# Tuning a nanobody against a DUF2591 protein

The target is a DUF2591 domain-containing protein. Its binding site spans strands, neighboring loops and a helical edge, and the binder is a 122-residue nanobody.

Target sequence: MTEPIKLNKMRTSELTGAALDWAVAKCEGMSRLDERVTSEGVSWAGDFFQPSKHWSEGGPIIERERISTEWSSLWNCWTARDLRNAAFSFTGPTPLIAAMRCFVASRLGEEVEVPDELA

Starting nanobody: EVQVVESGGGLVQPGGSLRLSCAASGFTSSSSDFHVGWYRQAPGNQHERVAIIGPGNYTNYPDSVKGRFTISRDNAKNTGYLQMNSLKSEDTAVYYCATRDNSYGAPHDTYWGQGTQVTVSS

Backbone model:
């Protein structure tokens, strides 16, 4: 039996790195069979899923969910919004981070419980 | 309704210091992470970004003020601050505060204050 994962609440707008990637994986319904949680992220069968860092993993989500990204020169950051909530946007230092925050919020809302090791 | 009010401008000698305040009210929810930005315009010039602070305490400054100006915020009061040290005559301008509520479910519009004059003169 796997040991219970301790969870902490985090605001979706603050998620980054492995915590953000884990939250995306949960929204995707990814299998826990070989799940390993470390300070560097979450892996399945030795493969890291890093949609907030790698376009090959985050790009399909952006396309499927029709997430728009835009640079804001006013705020010196990226913004992202989905088509259902065009008046509301999420920010991030990269388009992938902003878009993955937007995706996670659309599925899980403003707050997310993430493993303690990733908080 | 969201309101943004600047204060702390004035007349100061070169080398002096001022602290500007930017009080925001009327956000739809309490927010611990909102954008605050300071911008300035001198007569005959375009607007210039002076400092911003955003989620996760991200900050950005142009080279013209880096090391002399420091932006900060008090999330409990929805108030931003700009500490301006080592002021030069070139810093003379009207300083404007902008804010953006980053809360999920809130309109993510930018709200501007009316401006506060800073004059650096011997």
């Amino acid at each position: 039996m796997t040991e219970p994962i301790k969870l902490n609440k985090m605001r979706t707008s603050e998620l980054t790195g492995a915590a953000l990637d884990w939250a995306v994986a949960k929204c995707e319904g990814m299998s826990r069979l070989d799940e390993r949680v470390t300070s560097e992220g979450v892996s399945w069968a030795g493969d890291f899923f890093q949609p907030s860092k790698h376009w090959s993993e985050g790009g399909p989500i952006i396309e499927r969910e029709r997430i728009s990204t835009e640079w804001s020169s006013l705020w010196n950051c990226w913004t992202a919004r989905d088509l259902r909530n065009a008046a509301f946007s999420f920010t991030g230092p990269t388009p992938l981070i902003a878009a993955m925050r937007c995706f996670v919020a659309s599925r899980l809302g403003e707050e997310v419980e993430v493993p303690d090791e990733l908080a | 309704e969201v309101q943004v009010v600047e204060s702390g401008g004035g007349l100061v000698q070169p080398g002096g210091s001022l602290r500007l305040s930017c009080a925001a009210s009327g956000f739809t929810s309490s927010s611990s992470d909102f954008h605050v930005g300071w911008y300035r315009q001198a007569p005959g010039n375009q607007h210039e970004r002076v400092a911003i602070i955003g989620p996760g305490n991200y900050t950005n400054y142009p080279d013209s003020v880096k090391g002399r100006f420091t932006i900060s915020r008090d999330n409990a009061k929805n108030t931003g601050y700009l500490q301006m040290n080592s002021l030069k005559s070139e810093d003379t301008a009207v300083y404007y505060c902008a804010t953006r509520d980053n809360s999920y479910g809130a309109p993510h519009d930018t709200y501007w204050g009316q401006g506060t004059q800073v004059t650096v003169s011997s």

Residues are numbered sequentially along each chain, without an antibody numbering scheme. At the start, binder Y39, T110 and W112 gather around target L74, while binder H35, I52, A98, R100 and T110 surround target W75.

All structures and outcomes here are computed predictions, untested by experiment. Each design mutates the best sequence so far, called the parent sequence, and only improvements are carried forward.

## Design 1: T99L

The T99L variant, set against the parent sequence, is predicted to be an equivalent binder. Both threonine and leucine at this CDR3 position only graze target W75. Binder N60 gains a hydrogen bond to target N76, with no evident benefit.

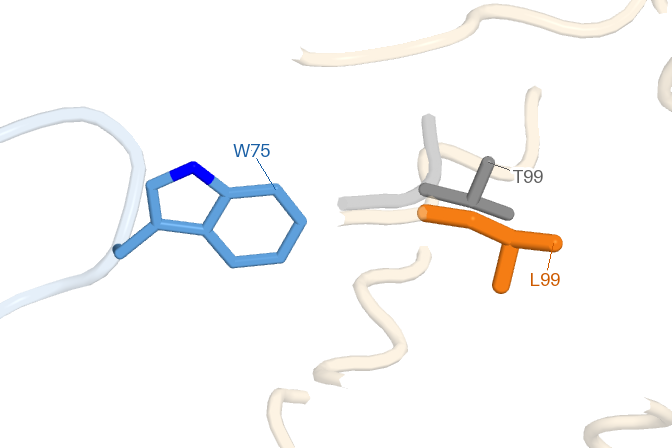
T99L beside target W75, with the old side chain gray, the new one orange and target residues blue. These views use one predicted model apiece and draw its polar contacts as dashes; a bond that most other predictions lack is treated as absent in the text.

## Design 2: H35P

After H35P, the binder is predicted to hold on about as tightly as the parent sequence does. This CDR1 histidine rests against target W75 and T91. Proline keeps only the W75 contact, which may be the more important one.

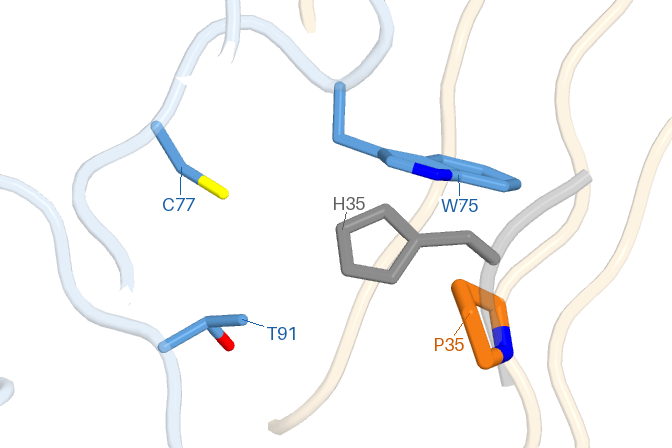
H35P with target W75, C77 and T91.

## Design 3: N60F

One would expect the N60F variant to bind more tightly than the parent sequence. In CDR2, asparagine hardly reaches target N76, whereas phenylalanine lies against it, and binder R49 gains a hydrogen bond to N76. The larger ring plausibly fills spare room there. N60F is kept.

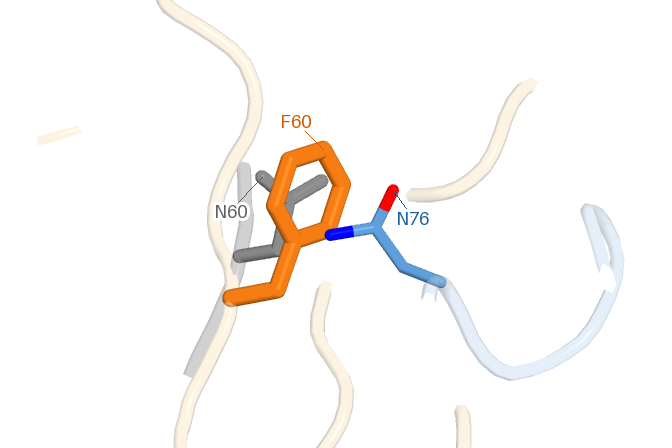
N60F with target N76.

## Design 4: D33K and Y104V

The D33K and Y104V variant is modelled as equivalent to the parent sequence. In CDR1, lysine removes a negative charge near target E14 and E110 but gives up a hydrogen bond to target S13. In CDR3, valine keeps tyrosine's contact with target F88 and loses E110. Relieved repulsion and lost contacts may cancel out.

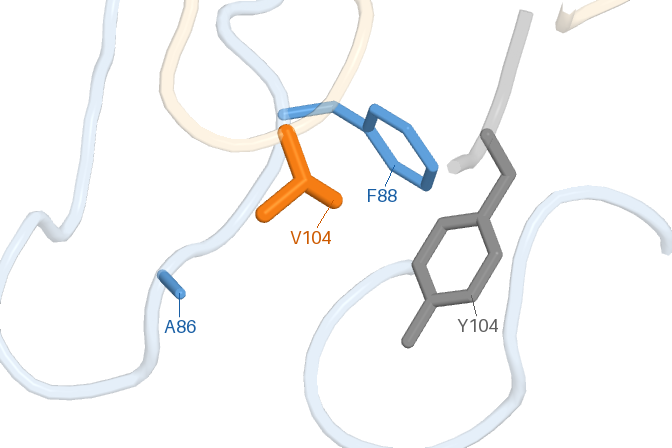
Y104V with target A86 and F88, the old binder overlaid on the new pose.

## Design 5: S103T and G105Y

After S103T and G105Y, the binder is predicted to hold on more tightly than the parent sequence does. The contacts don't explain why: binder T103 only skims target F88 and E110, binder Y105 finds no steady partner, and hydrogen bonds to target S13 and S89 disappear elsewhere. Both CDR3 mutations are kept.

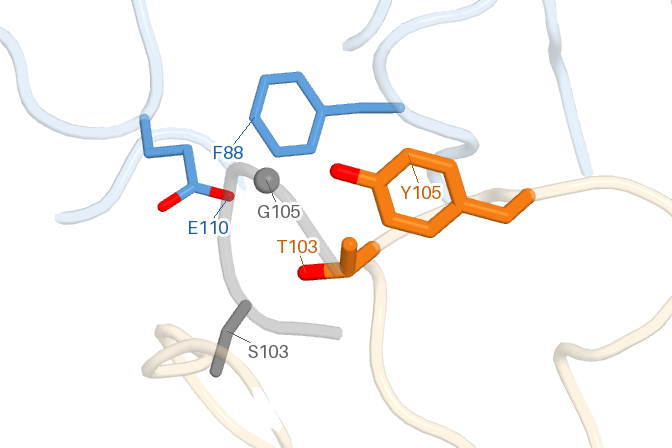
S103T and G105Y with target F88 and E110, the old binder overlaid on the new pose.

## Design 6: Y58F

One would expect Y58F to bind more weakly than the parent sequence. This CDR2 tyrosine hydrogen-bonds to the side chain and backbone of target N76. Phenylalanine lacks the necessary hydroxyl, and its new contact with target P93 apparently doesn't compensate.

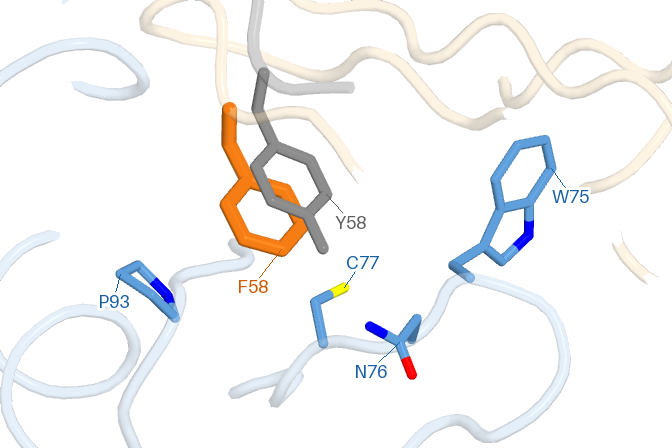
Y58F with target W75, N76, C77 and P93.

## Design 7: S32D

The S32D variant, set against the parent sequence, is a weaker binder in the prediction. This CDR1 serine sits at the fringe of target R11 and S13, and aspartate presses closer to R11. An acid beside an arginine looks favorable, so the contacts leave this loss unexplained.

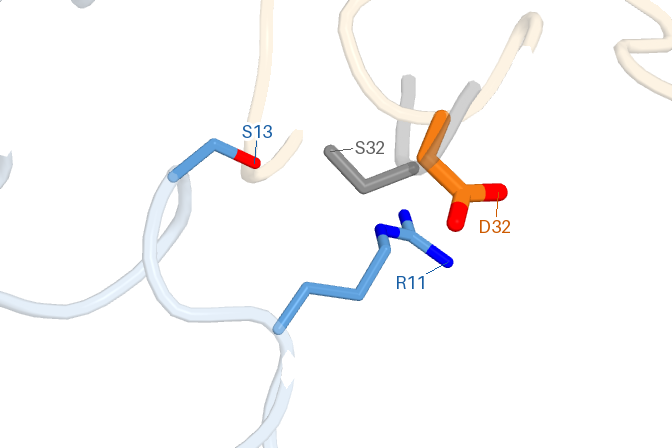
S32D with target R11 and S13.

## Design 8: H35N, F60N, T99F and T110R

After H35N, F60N, T99F and T110R, the predicted hold is far looser than that of the parent sequence. The variant cannot be placed reliably on the target, so its contacts are unknown. It undoes the helpful N60F and changes three positions around target W75. Arginine may crowd the spot where binder T110 hydrogen-bonds to that tryptophan, but no single mutation can be blamed.

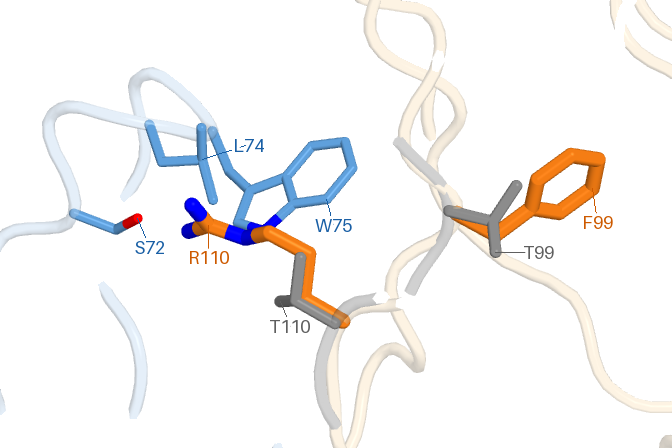
T110R and T99F with target S72, L74 and W75, the variant overlaid on the earlier pose.

## Design 9: F60H

One would expect F60H to bind far more weakly than the parent sequence. Histidine still lies against target N76 and even adds a hydrogen bond, so the contacts don't account for the drop. Since phenylalanine also beats asparagine, the position may prefer a nonpolar ring, which costs less to remove from water.

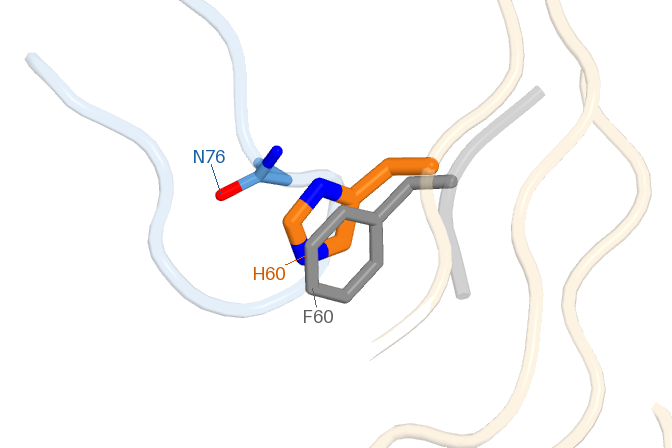
F60H with target N76.

## Design 10: Y104R

The Y104R variant is predicted to be a stronger binder than the parent sequence. Tyrosine contacts target R81 and A86, while arginine merely brushes target S89. Binder Y105 now settles against target R81, so the benefit may come from a rearranged CDR3. Y104R is kept.

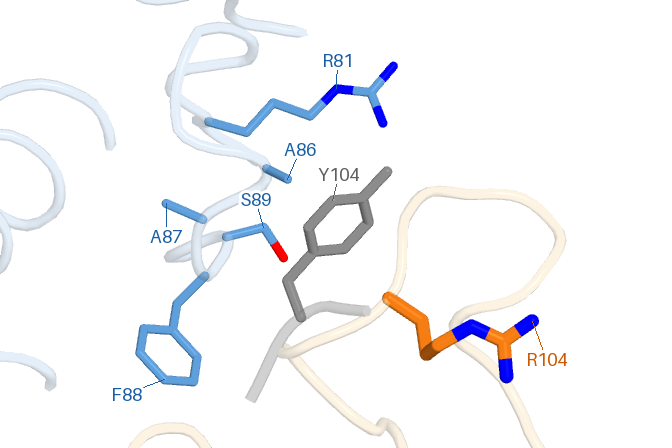
Y104R with target R81, A86, A87, F88 and S89.

## Design 11: D33S, F34L, H35L and G54L

After D33S, F34L, H35L and G54L, the binder is predicted to hold on more tightly than the parent sequence does, in a shifted pose. Binder S33 hydrogen-bonds to target S13 and E14, without aspartate's negative charge. Binder L35 retains contact with target W75 and T91, and binder L34 stays off the interface. In CDR2, L54 reaches target C77 and P93, a nonpolar patch that glycine leaves untouched.

Elsewhere, binder P55 gains contacts with target E14 and R101, while binder Y58 loses its hydrogen bonds to target N76. Better charge matching and added nonpolar contact may both contribute. All four mutations are kept.

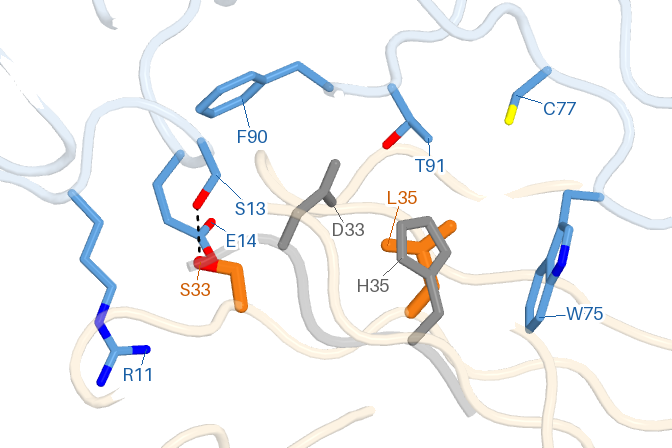
D33S and H35L with target residues including S13, E14, W75 and T91.

## Design 12: R104A

One would expect R104A to bind about as tightly as the parent sequence. In the shifted pose, binder R104 forms a salt bridge with target E110. Alanine trades this for contact with target F90, suggesting that the bridge is dispensable.

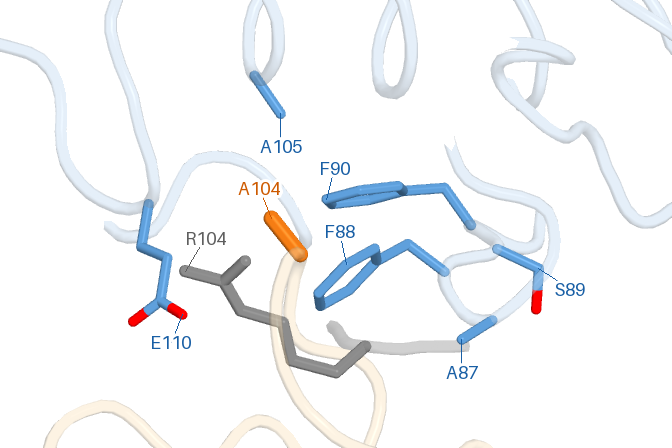
R104A with target residues including F88, F90 and E110.

## Design 13: N102R

The N102R variant, set against the parent sequence, is computed to be a far weaker binder. This CDR3 asparagine hydrogen-bonds to the side chain and backbone of target T91. Arginine gives those up for a salt bridge to target E110 and a backbone bond to target S89, while binder Y105 loses contact with target A87 and S89. A short amide seems to fit this strand much better.

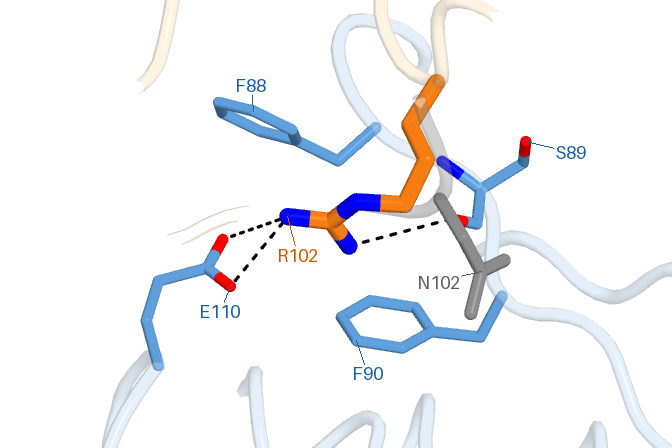
N102R with target F88, S89, F90 and E110, the old binder overlaid on the new pose.

## Design 14: G37F

After G37F, the binder is predicted to hold on far more loosely than the parent sequence does. No reliable binding arrangement emerges. Binder G37 lies just within reach of target W75, so a bulky ring probably takes space that the tryptophan needs.

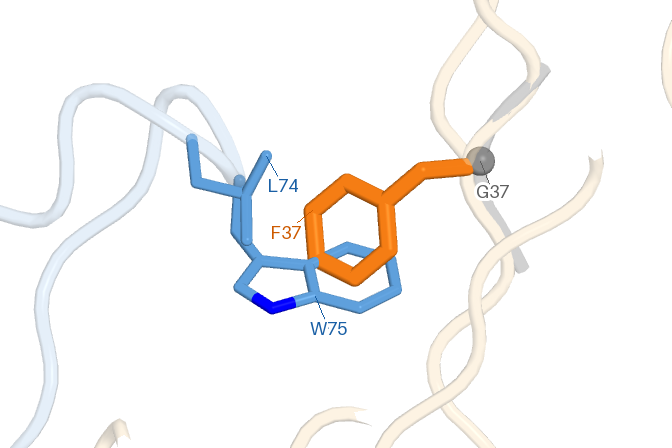
G37F with target L74 and W75, the variant overlaid on the earlier pose.

## Design 15: S33D, P55A, T99S and R100Q

One would expect the S33D, P55A, T99S and R100Q variant to bind far more weakly than the parent sequence. Binder D33 gains a salt bridge to target R11 but loses serine's hydrogen bonds to target S13 and E14. Alanine drops proline's contacts with target E14 and R101. Binder Q100 holds target W75 but releases S89, and binder S99 remains marginal. Lost contact around target E14 is a plausible cause, though the effects cannot be separated.

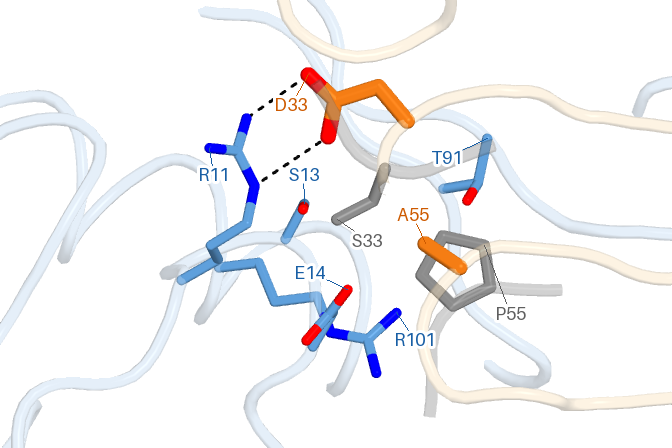
S33D and P55A with target R11, S13, E14, T91 and R101.

## Design 16: F60H, N102H, R104V and Y105W

The F60H, N102H, R104V and Y105W variant is predicted to be a weaker binder than the parent sequence. Binder H102 hydrogen-bonds to target S13 instead of T91, and valine loses the salt bridge to target E110. Tryptophan stays against target R81 without tyrosine's hydrogen bond. Binder H60 again bonds to target N76, and its earlier result makes it one suspect among several.

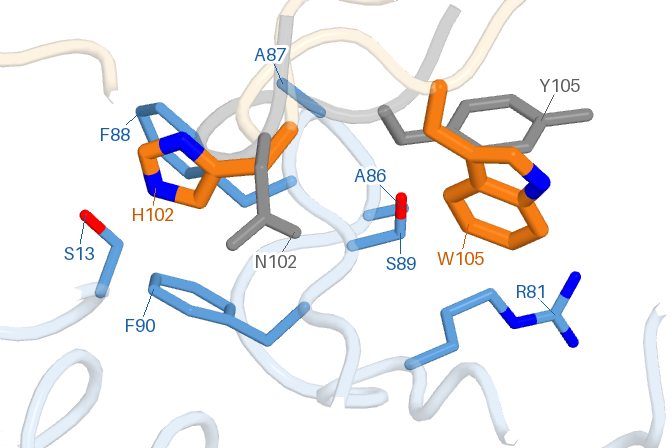
N102H and Y105W with target residues including S13, R81, A87 and F90.

## Design 17: S33Y

After S33Y, the modelled hold is far looser than that of the parent sequence. Tyrosine loses serine's hydrogen bonds to target S13 and E14 and only grazes S13. Bonds from binder G56 to target E14 and from binder N102 to target T91 also vanish, suggesting that the ring is too large for this polar corner.

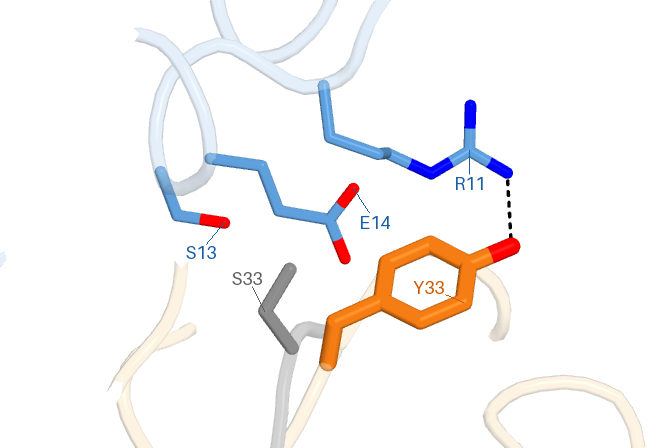
S33Y with target R11, S13 and E14.

## What this target wants

The best sequence is design 11, which is predicted to bind far more tightly than the starting nanobody. It carries D33S, F34L, H35L, G54L, N60F, S103T, Y104R and G105Y.

Final sequence: EVQVVESGGGLVQPGGSLRLSCAASGFTSSSSSLLVGWYRQAPGNQHERVAIILPGNYTFYPDSVKGRFTISRDNAKNTGYLQMNSLKSEDTAVYYCATRDNTRYAPHDTYWGQGTQVTVSS

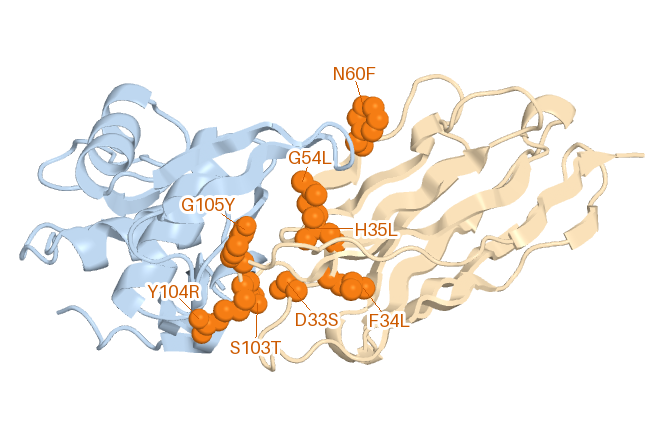
The final complex, with the target pale blue, the binder pale orange and side chains that differ from the start as orange spheres.

The predictions favor a largely nonpolar cradle for target L74 and W75, formed by binder L35, Y39, I52, A98, R100, T110 and W112, with G37 apparently leaving room. Nearby, they favor phenylalanine at binder position 60 against target N76. Binder L54 and Y58 cover target P93, although tyrosine's advantage over phenylalanine is tested only in the earlier pose.

At the polar patches, they favor compact hydrogen-bonding side chains: binder S33 for target S13 and E14, and binder N102 for target T91. Binder Y105 adds contact with target R81, while binder position 104 tolerates alanine.

The predictions argue against bulky rings at binder positions 33 and 37, aspartate at 32, histidine or asparagine at 60, and arginine at 102. Here, a new salt bridge or hydrogen bond is not enough by itself to signal tighter predicted binding.